Our starting design is an 83-residue minibinder, and its target is the DOMON domain of At5g47530, a cytochrome b561 and DOMON domain-containing protein from Arabidopsis thaliana.

Here is the target: LDSFLHYTYDSSSGNLQIAYRHTKLTPGKWVAWAVNPTSTGMVGAQAIVAYPQSDGTVRAYTSPISSYQTSLLEAELSFNVSQLSATYQNNEMVIYAILNLPLANGGIINTVWQDG

And here is the starting binder: DALELLAVSPAWRVRLRLPDGQRLTMERPANGNALQLTVPLAKPMEIESEVDASGRIRIRIRDADGRIIPASAIRAEVEPLPQ

Folding the sequences together gives this model.
Amino acid sequence: LDSFLHYTYDSSSGNLQIAYRHTKLTPGKWVAWAVNPTSTGMVGAQAIVAYPQSDGTVRAYTSPISSYQTSLLEAELSFNVSQLSATYQNNEMVIYAILNLPLANGGIINTVWQDG
Amino acid sequence: DALELLAVSPAWRVRLRLPDGQRLTMERPANGNALQLTVPLAKPMEIESEVDASGRIRIRIRDADGRIIPASAIRAEVEPLPQ
Repeated sequence: LDSFLHYTYDSSSGNLQIAYRHTKLTPGKWVAWAVNPTSTGMVGAQAIVAYPQSDGTVRAYTSPISSYQTSLLEAELSFNVSQLSATYQNNEMVIYAILNLPLANGGIINTVWQDG
Repeated sequence: DALELLAVSPAWRVRLRLPDGQRLTMERPANGNALQLTVPLAKPMEIESEVDASGRIRIRIRDADGRIIPASAIRAEVEPLPQ
């Protein structure tokens, strides 16, 4: 299987804790995992982008998505993100984060992901 | 162990109904390599998926107790989406 999402949402704090694993990610590629707190799809999605760097470390950063494009500019998301980290081993990227989504009390969350 | 489905179009939607009544929706829109997954927040879950170029879709779900929900207990519908 090539994607794995584990999540827990605490409605009292509004914190969504996630672990997202993407397999078969070769060096030189990136993965983006996002939530869209108001709709489905990529427009309005609030992404975390991660990729392995040539020195063996992993870069992970936040990128809000305002259109369908691949220029994932680093900027703050519309909600607080804490404990952002990522690991890359055996062509698998894992992204860990806590997202503060206090208005996600509609009982669902829209997620979207891709690689490139 | 995993739910296996076949999409006959490049753009599709899968709707799942779990035995406890919760619902998930997975989509591959036209013109995109992105996948979308709408999930319920009331209980924690782990969702594994694999989608290949031939349209095979594999999904495995663990519930809040860490148990795999058998594929036979999940109702699933696959529908094409317009291009």

The binder sits by pairing its strands with the target's, backbone to backbone. Its fourth strand, from L35 to P40, runs along target residues I109 to W113, while its fifth, from M45 to E50, follows the target's N-terminal strand. In the loop between them, binder L41 rests against target Y7, Y9 and G107 to I109.

All the structures and outcomes here are computed predictions, not measurements. Each design mutates the binder and is compared with the parent sequence, meaning the best one so far.

## Design 1: L41->I

Predicted affinity following L41->I turns out much lower. Isoleucine keeps this loop position's backbone hydrogen bond to target G107 and most of its packing, but loses touch with target Y7. The two side chains are isomers, so shape is the likely issue: isoleucine branches closer to the backbone and may fill this spot less well.

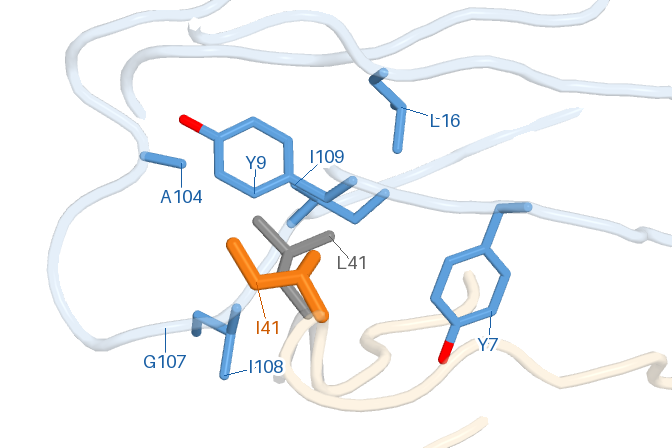
L41->I near target Y7, Y9 and I109, with the old side chain gray, the new one orange and the target's residues blue. Dashes in these pictures mark polar contacts in a single prediction; the text follows the consensus of the predictions, so the two can differ.

## Design 2: E46->R

E46->R, in the binder's fifth strand, is predicted to disfavor binding. Glutamate lies against target H6, whereas arginine meets T8, and the binder adopts a different pose. A long, positive side chain may be a poor neighbor for that histidine, though the new pose makes the cause hard to isolate.

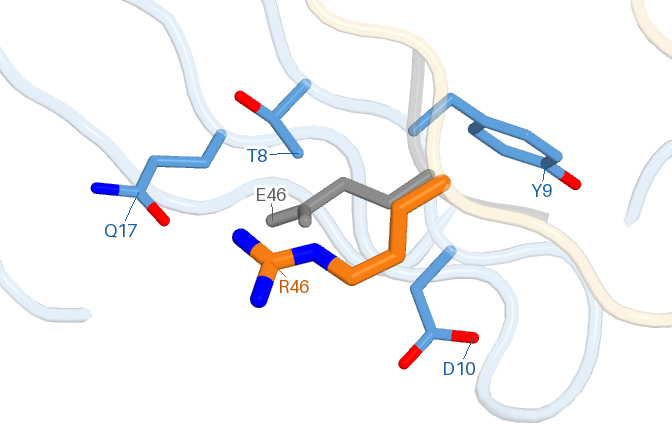
E46->R near target T8, Y9 and D10, with the old binder laid onto the new pose.

## Design 3: E46->R and R60->K

Following E46->R and R60->K together, the modelled complex is much less stable. R46 only grazes target H6, Y7 and T8, and position 60, in the sixth strand, makes no lasting contact as either residue.

The pose shifts: binder L35 switches its backbone pairing from target W113 to T111, and binder N33 takes over at W113. Binder A34 and Q36 lose their holds on target Q114 and G41. That slipped register plausibly explains the loss.

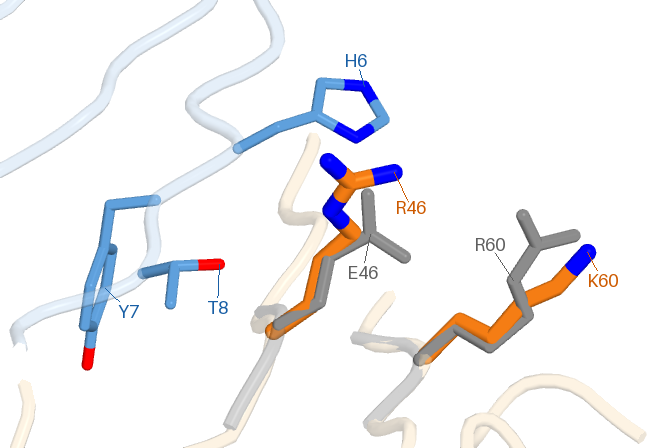
E46->R and R60->K, with target H6, Y7 and T8 drawn and the old binder laid onto the new pose.

## Design 4: M26->Y and V39->I

Grafting M26->Y and V39->I onto the parent sequence improves its predicted grip. In the third strand, methionine hardly reaches target W113, but tyrosine settles against it. In the fourth, isoleucine keeps valine's contacts with target Y7 and I109 and extends to L5 and T111. Binder Q36 also picks up target T40.

Both mutations plausibly fill space against a largely hydrophobic surface, and this design cannot divide the credit. We carry both forward.

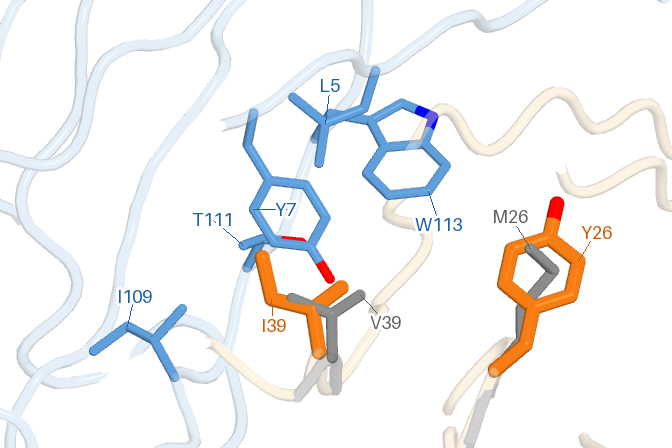
M26->Y and V39->I with target L5, Y7, I109, T111 and W113.

## Design 5: L37->Y

Computed affinity following L37->Y comes out far lower. Leucine, in the middle of the fourth strand, hydrogen bonds through its backbone to target T111 and leans on W113. With tyrosine, the binder cannot be placed reliably, so we have no new contacts to trust. The ring may simply be too bulky.

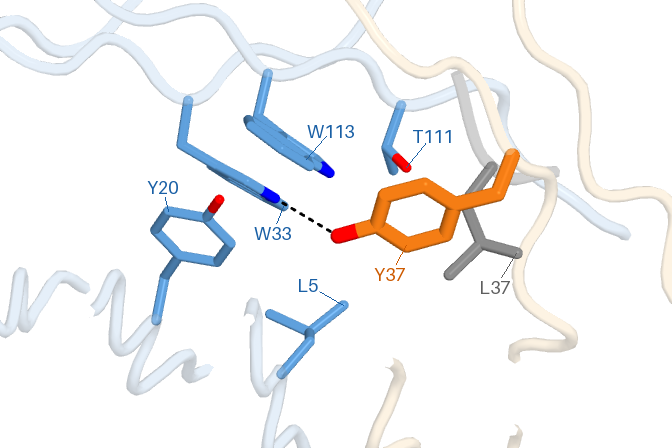
L37->Y with target L5, Y20, W33, T111 and W113.

## Design 6: Q36->Y and L41->M

Together, Q36->Y and L41->M strongly disfavor binding in the model. In the fourth strand, Y36 lies against target G41 and V112, but gives up glutamine's hydrogen bond to the G41 backbone and its contact with T40. M41, like isoleucine earlier, loses target Y7. Either change could be responsible, or both.

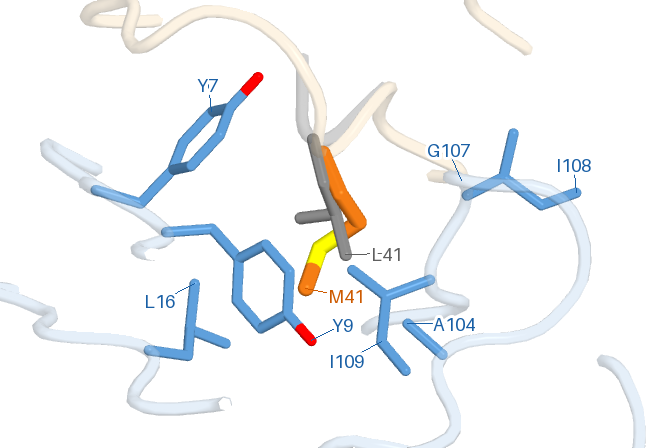
L41->M near target Y7, Y9, G107 and I109.

## Design 7: S49->G

Following S49->G, the complex is predicted to be far less stable. This fifth-strand position keeps its backbone hydrogen bond to target S3, so the contacts don't explain the drop. Glycine's flexibility may make the strand harder to hold in shape.

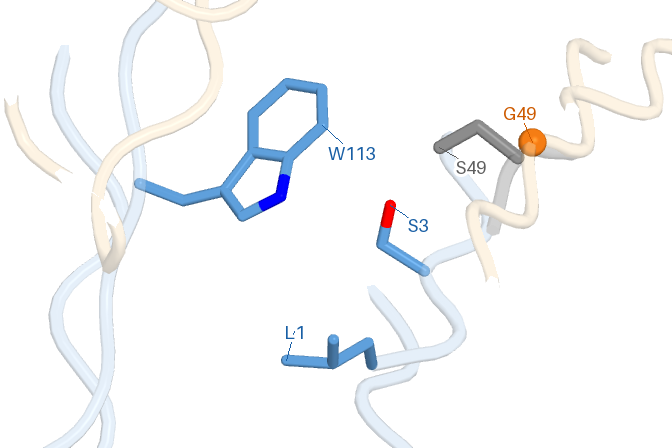
S49->G with target L1, S3 and W113.

## Design 8: Y26->W

Putting Y26->W into the parent sequence greatly loosens its predicted grip. Tyrosine rests on target W113, but tryptophan finds no consistent contact with the target, and binder Q36 loses target T40. The larger ring probably cannot fit where tyrosine does.

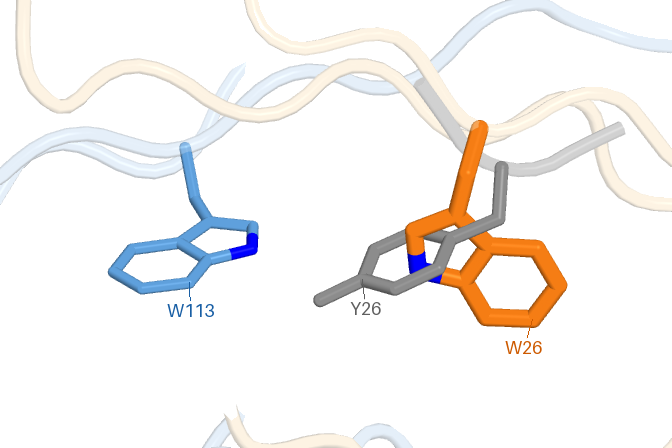
Y26->W with target W113.

## Design 9: E46->N

Predicted affinity following E46->N turns out higher. Asparagine stays against target H6 and adds a hydrogen bond to it. The gain could come from that bond, or from having a shorter, uncharged side chain here. N46 joins the parent sequence.

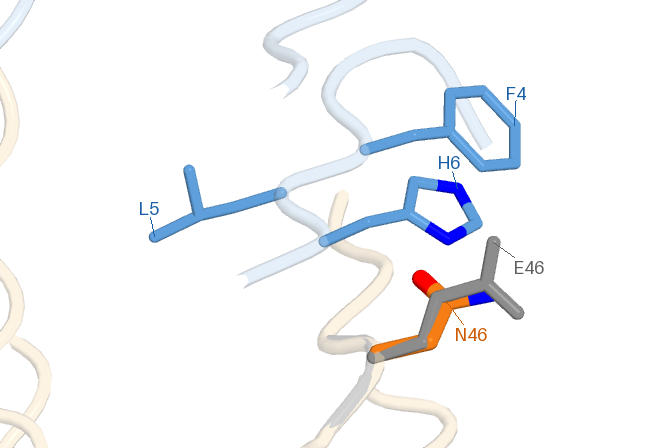
E46->N beside target F4, L5 and H6.

## Design 10: A2->E and L35->Q

A2->E with L35->Q has a roughly neutral influence on predicted binding. At the start of the fourth strand, glutamine preserves leucine's backbone pairing and packing with target W113. Near the binder's N-terminus, E2 reaches target L1, which alanine does not.

Binder R58 also meets target L1 as binder E48 leaves it, but comes close to the like charge of target K24. We keep neither mutation.

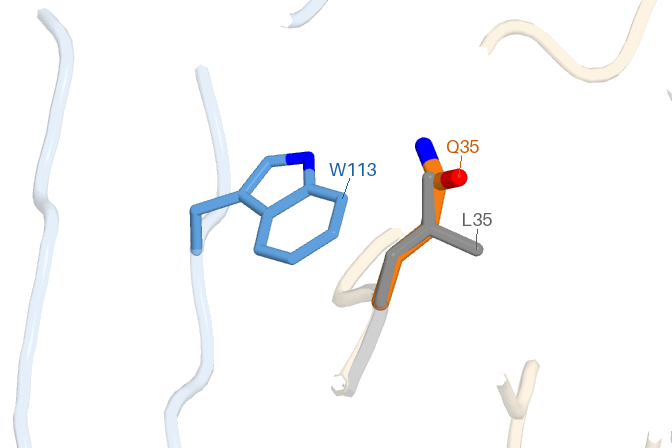
L35->Q beside target W113.

## Design 11: L35->Q

Following L35->Q alone, the modelled complex is less stable. The same contacts with target W113 remain, but a polar amide is probably a poorer partner for the indole ring than leucine is. This suggests that A2->E offsets a cost in the previous design.

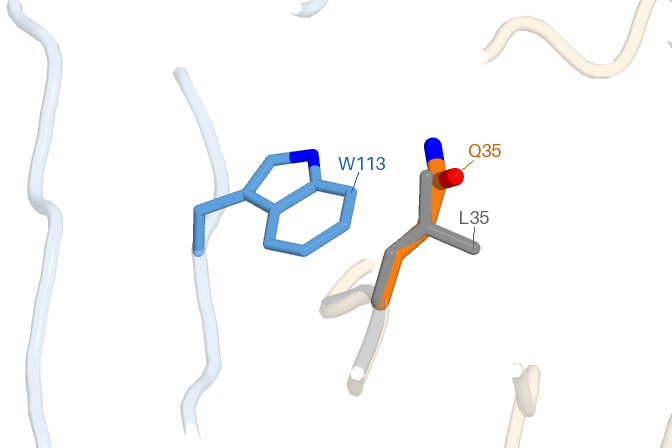
L35->Q with target W113.

## Design 12: R75->P

Introducing R75->P loosens the predicted grip considerably. Neither residue has a sustained contact with the target, and the only interface change is an added hydrogen bond from binder S49 to target S3, which doesn't explain a loss. Proline lacks a backbone NH and may disturb the binder's seventh strand, where it sits.

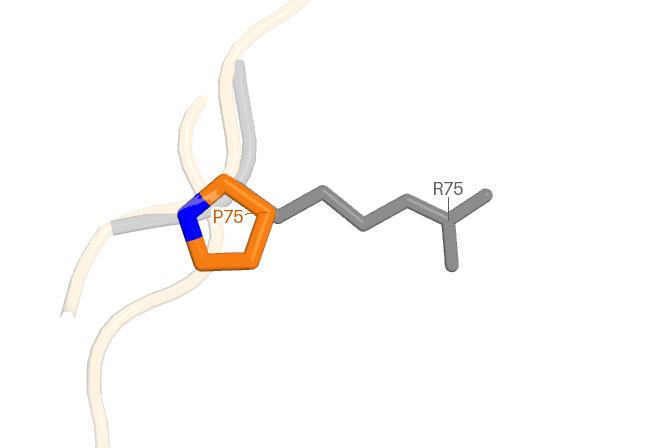
R75->P, with no target residue close enough to be drawn.

## Design 13: I39->V

Computed affinity following I39->V is much lower. Valine keeps the backbone pairing with target I109, but its side chain now touches only Y7, giving up L5, I109 and T111. Binder Q36 loses target T40 as well. Because Y26 is still present, this reversal isolates isoleucine's contribution: its extra carbon appears to fill space between the target's strands.

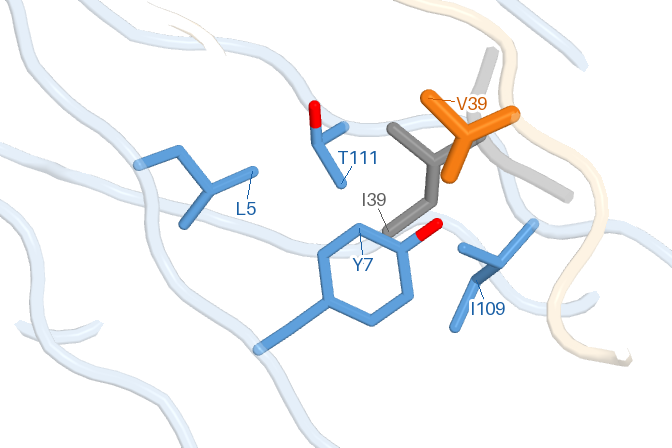
I39->V among target L5, Y7, I109 and T111.

## Design 14: S49->A and R58->Q

S49->A and R58->Q together are predicted to disfavor binding strongly. A49 still pairs with target S3 but no longer with D2, while position 58, in the sixth strand, only brushes target L1 before and after.

Farther along, binder P44 gains target Y7, but binder M45 loses its backbone bond to that residue and binder L41 leaves target I108. The strand pairing seems to fray, though we cannot assign that to either mutation.

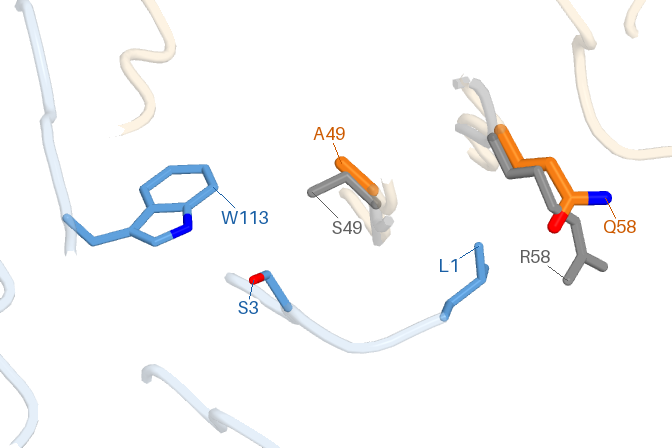
S49->A and R58->Q with target L1, S3 and W113.

## Design 15: P44->S

Following P44->S, the predicted complex is much less stable. Both residues touch target T8, so the contacts offer no explanation. Proline's rigidity may help shape the loop leading into the fifth strand.

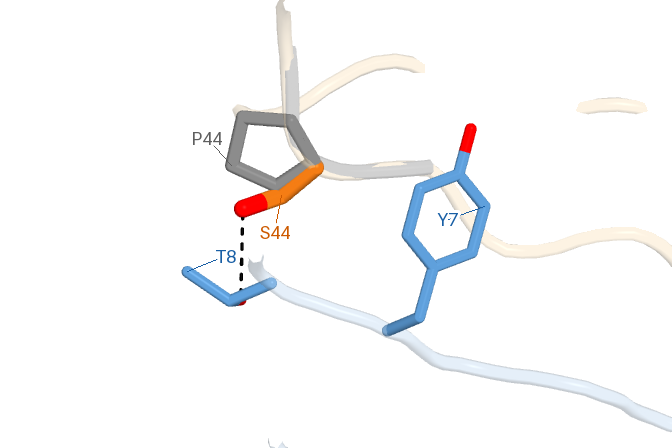
P44->S beside target Y7 and T8.

## Design 16: N46->V

Grafting N46->V onto the parent sequence tightens its modelled grip. Valine lies against target H6 without asparagine's hydrogen bond, so that bond is evidently dispensable. All the variants here fit a preference for a compact, uncharged side chain, and valine's liking for strands may help further. We carry V46 forward.

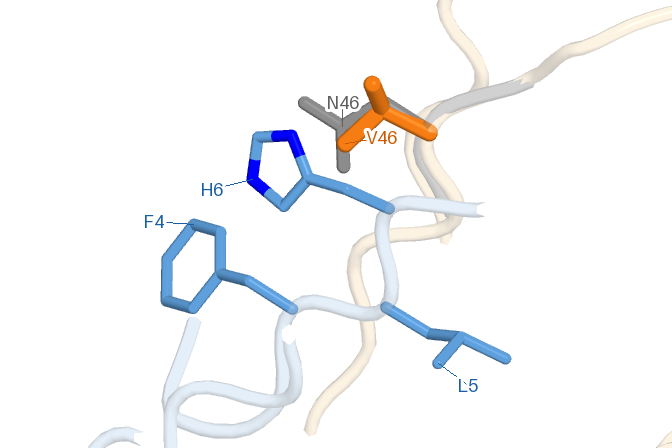
N46->V beside target F4, L5 and H6.

## Design 17: N31->T

Predicted affinity following N31->T is essentially unchanged. In the loop before the fourth strand, asparagine rests on target Y68, while threonine only skims it. This peripheral contact seems to matter little, and N31 stays.

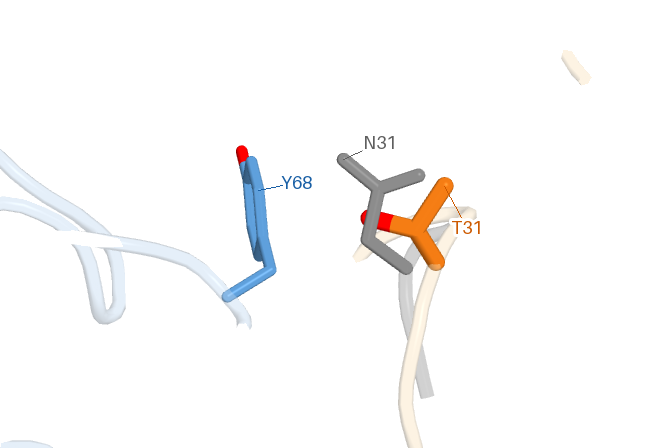
N31->T near target Y68.

## Design 18: L41->N

L41->N heavily disfavors binding in the prediction. Leucine nestles among target Y7, Y9 and G106 to I109, with its backbone bonded to G107. Asparagine loses all of this and touches target L103 in a different pose. A small polar group probably cannot anchor the loop in this hydrophobic patch.

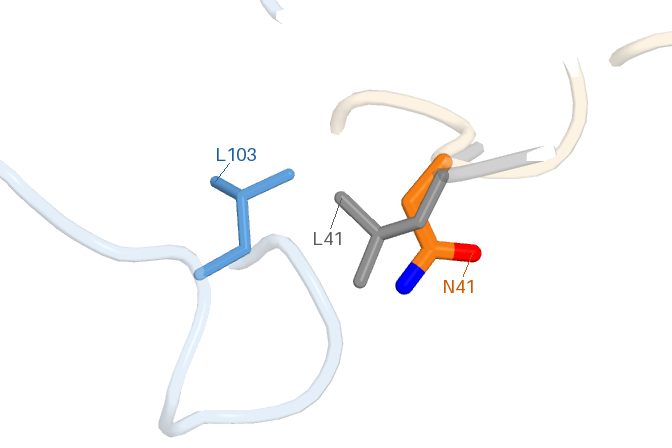
L41->N near target L103, with the old binder laid onto the new pose.

## What this target wants

The best design overall is design 16, which carries M26->Y, V39->I and E46->V. It is predicted to bind far better than the start, with a confidently modelled interface.

Here is its sequence: DALELLAVSPAWRVRLRLPDGQRLTYERPANGNALQLTIPLAKPMVIESEVDASGRIRIRIRDADGRIIPASAIRAEVEPLPQ

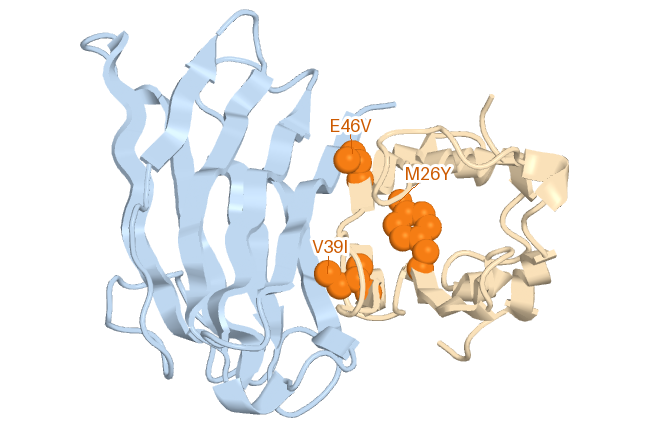
The final complex, with the target pale blue, the binder pale orange and the side chains that differ from the start as orange spheres.

The predictions favor a binder whose fourth and fifth strands stay paired, in register, with target I109 to W113 and D2 to Y7. On that framework, they favor closely fitted hydrophobic side chains. Binder L35, L37 and Y26 gather around target W113, binder I39 reaches target L5, Y7, I109 and T111, and binder L41 anchors the loop at target Y7 and Y9. Opposite target H6, binder position 46 does best compact and uncharged, with valine ahead of asparagine.

They also favor keeping binder P44 and S49, probably for backbone shape, and, less certainly, Q36 with its hydrogen bond to target G41. The changes they argue against are larger rings at 26 or 37, polar residues at 35 or 41, a smaller side chain at 39, arginine at 46 and proline at 75. Even an isomer of leucine falls short at 41, so in these models a hydrophobic side chain also needs the shape that fits.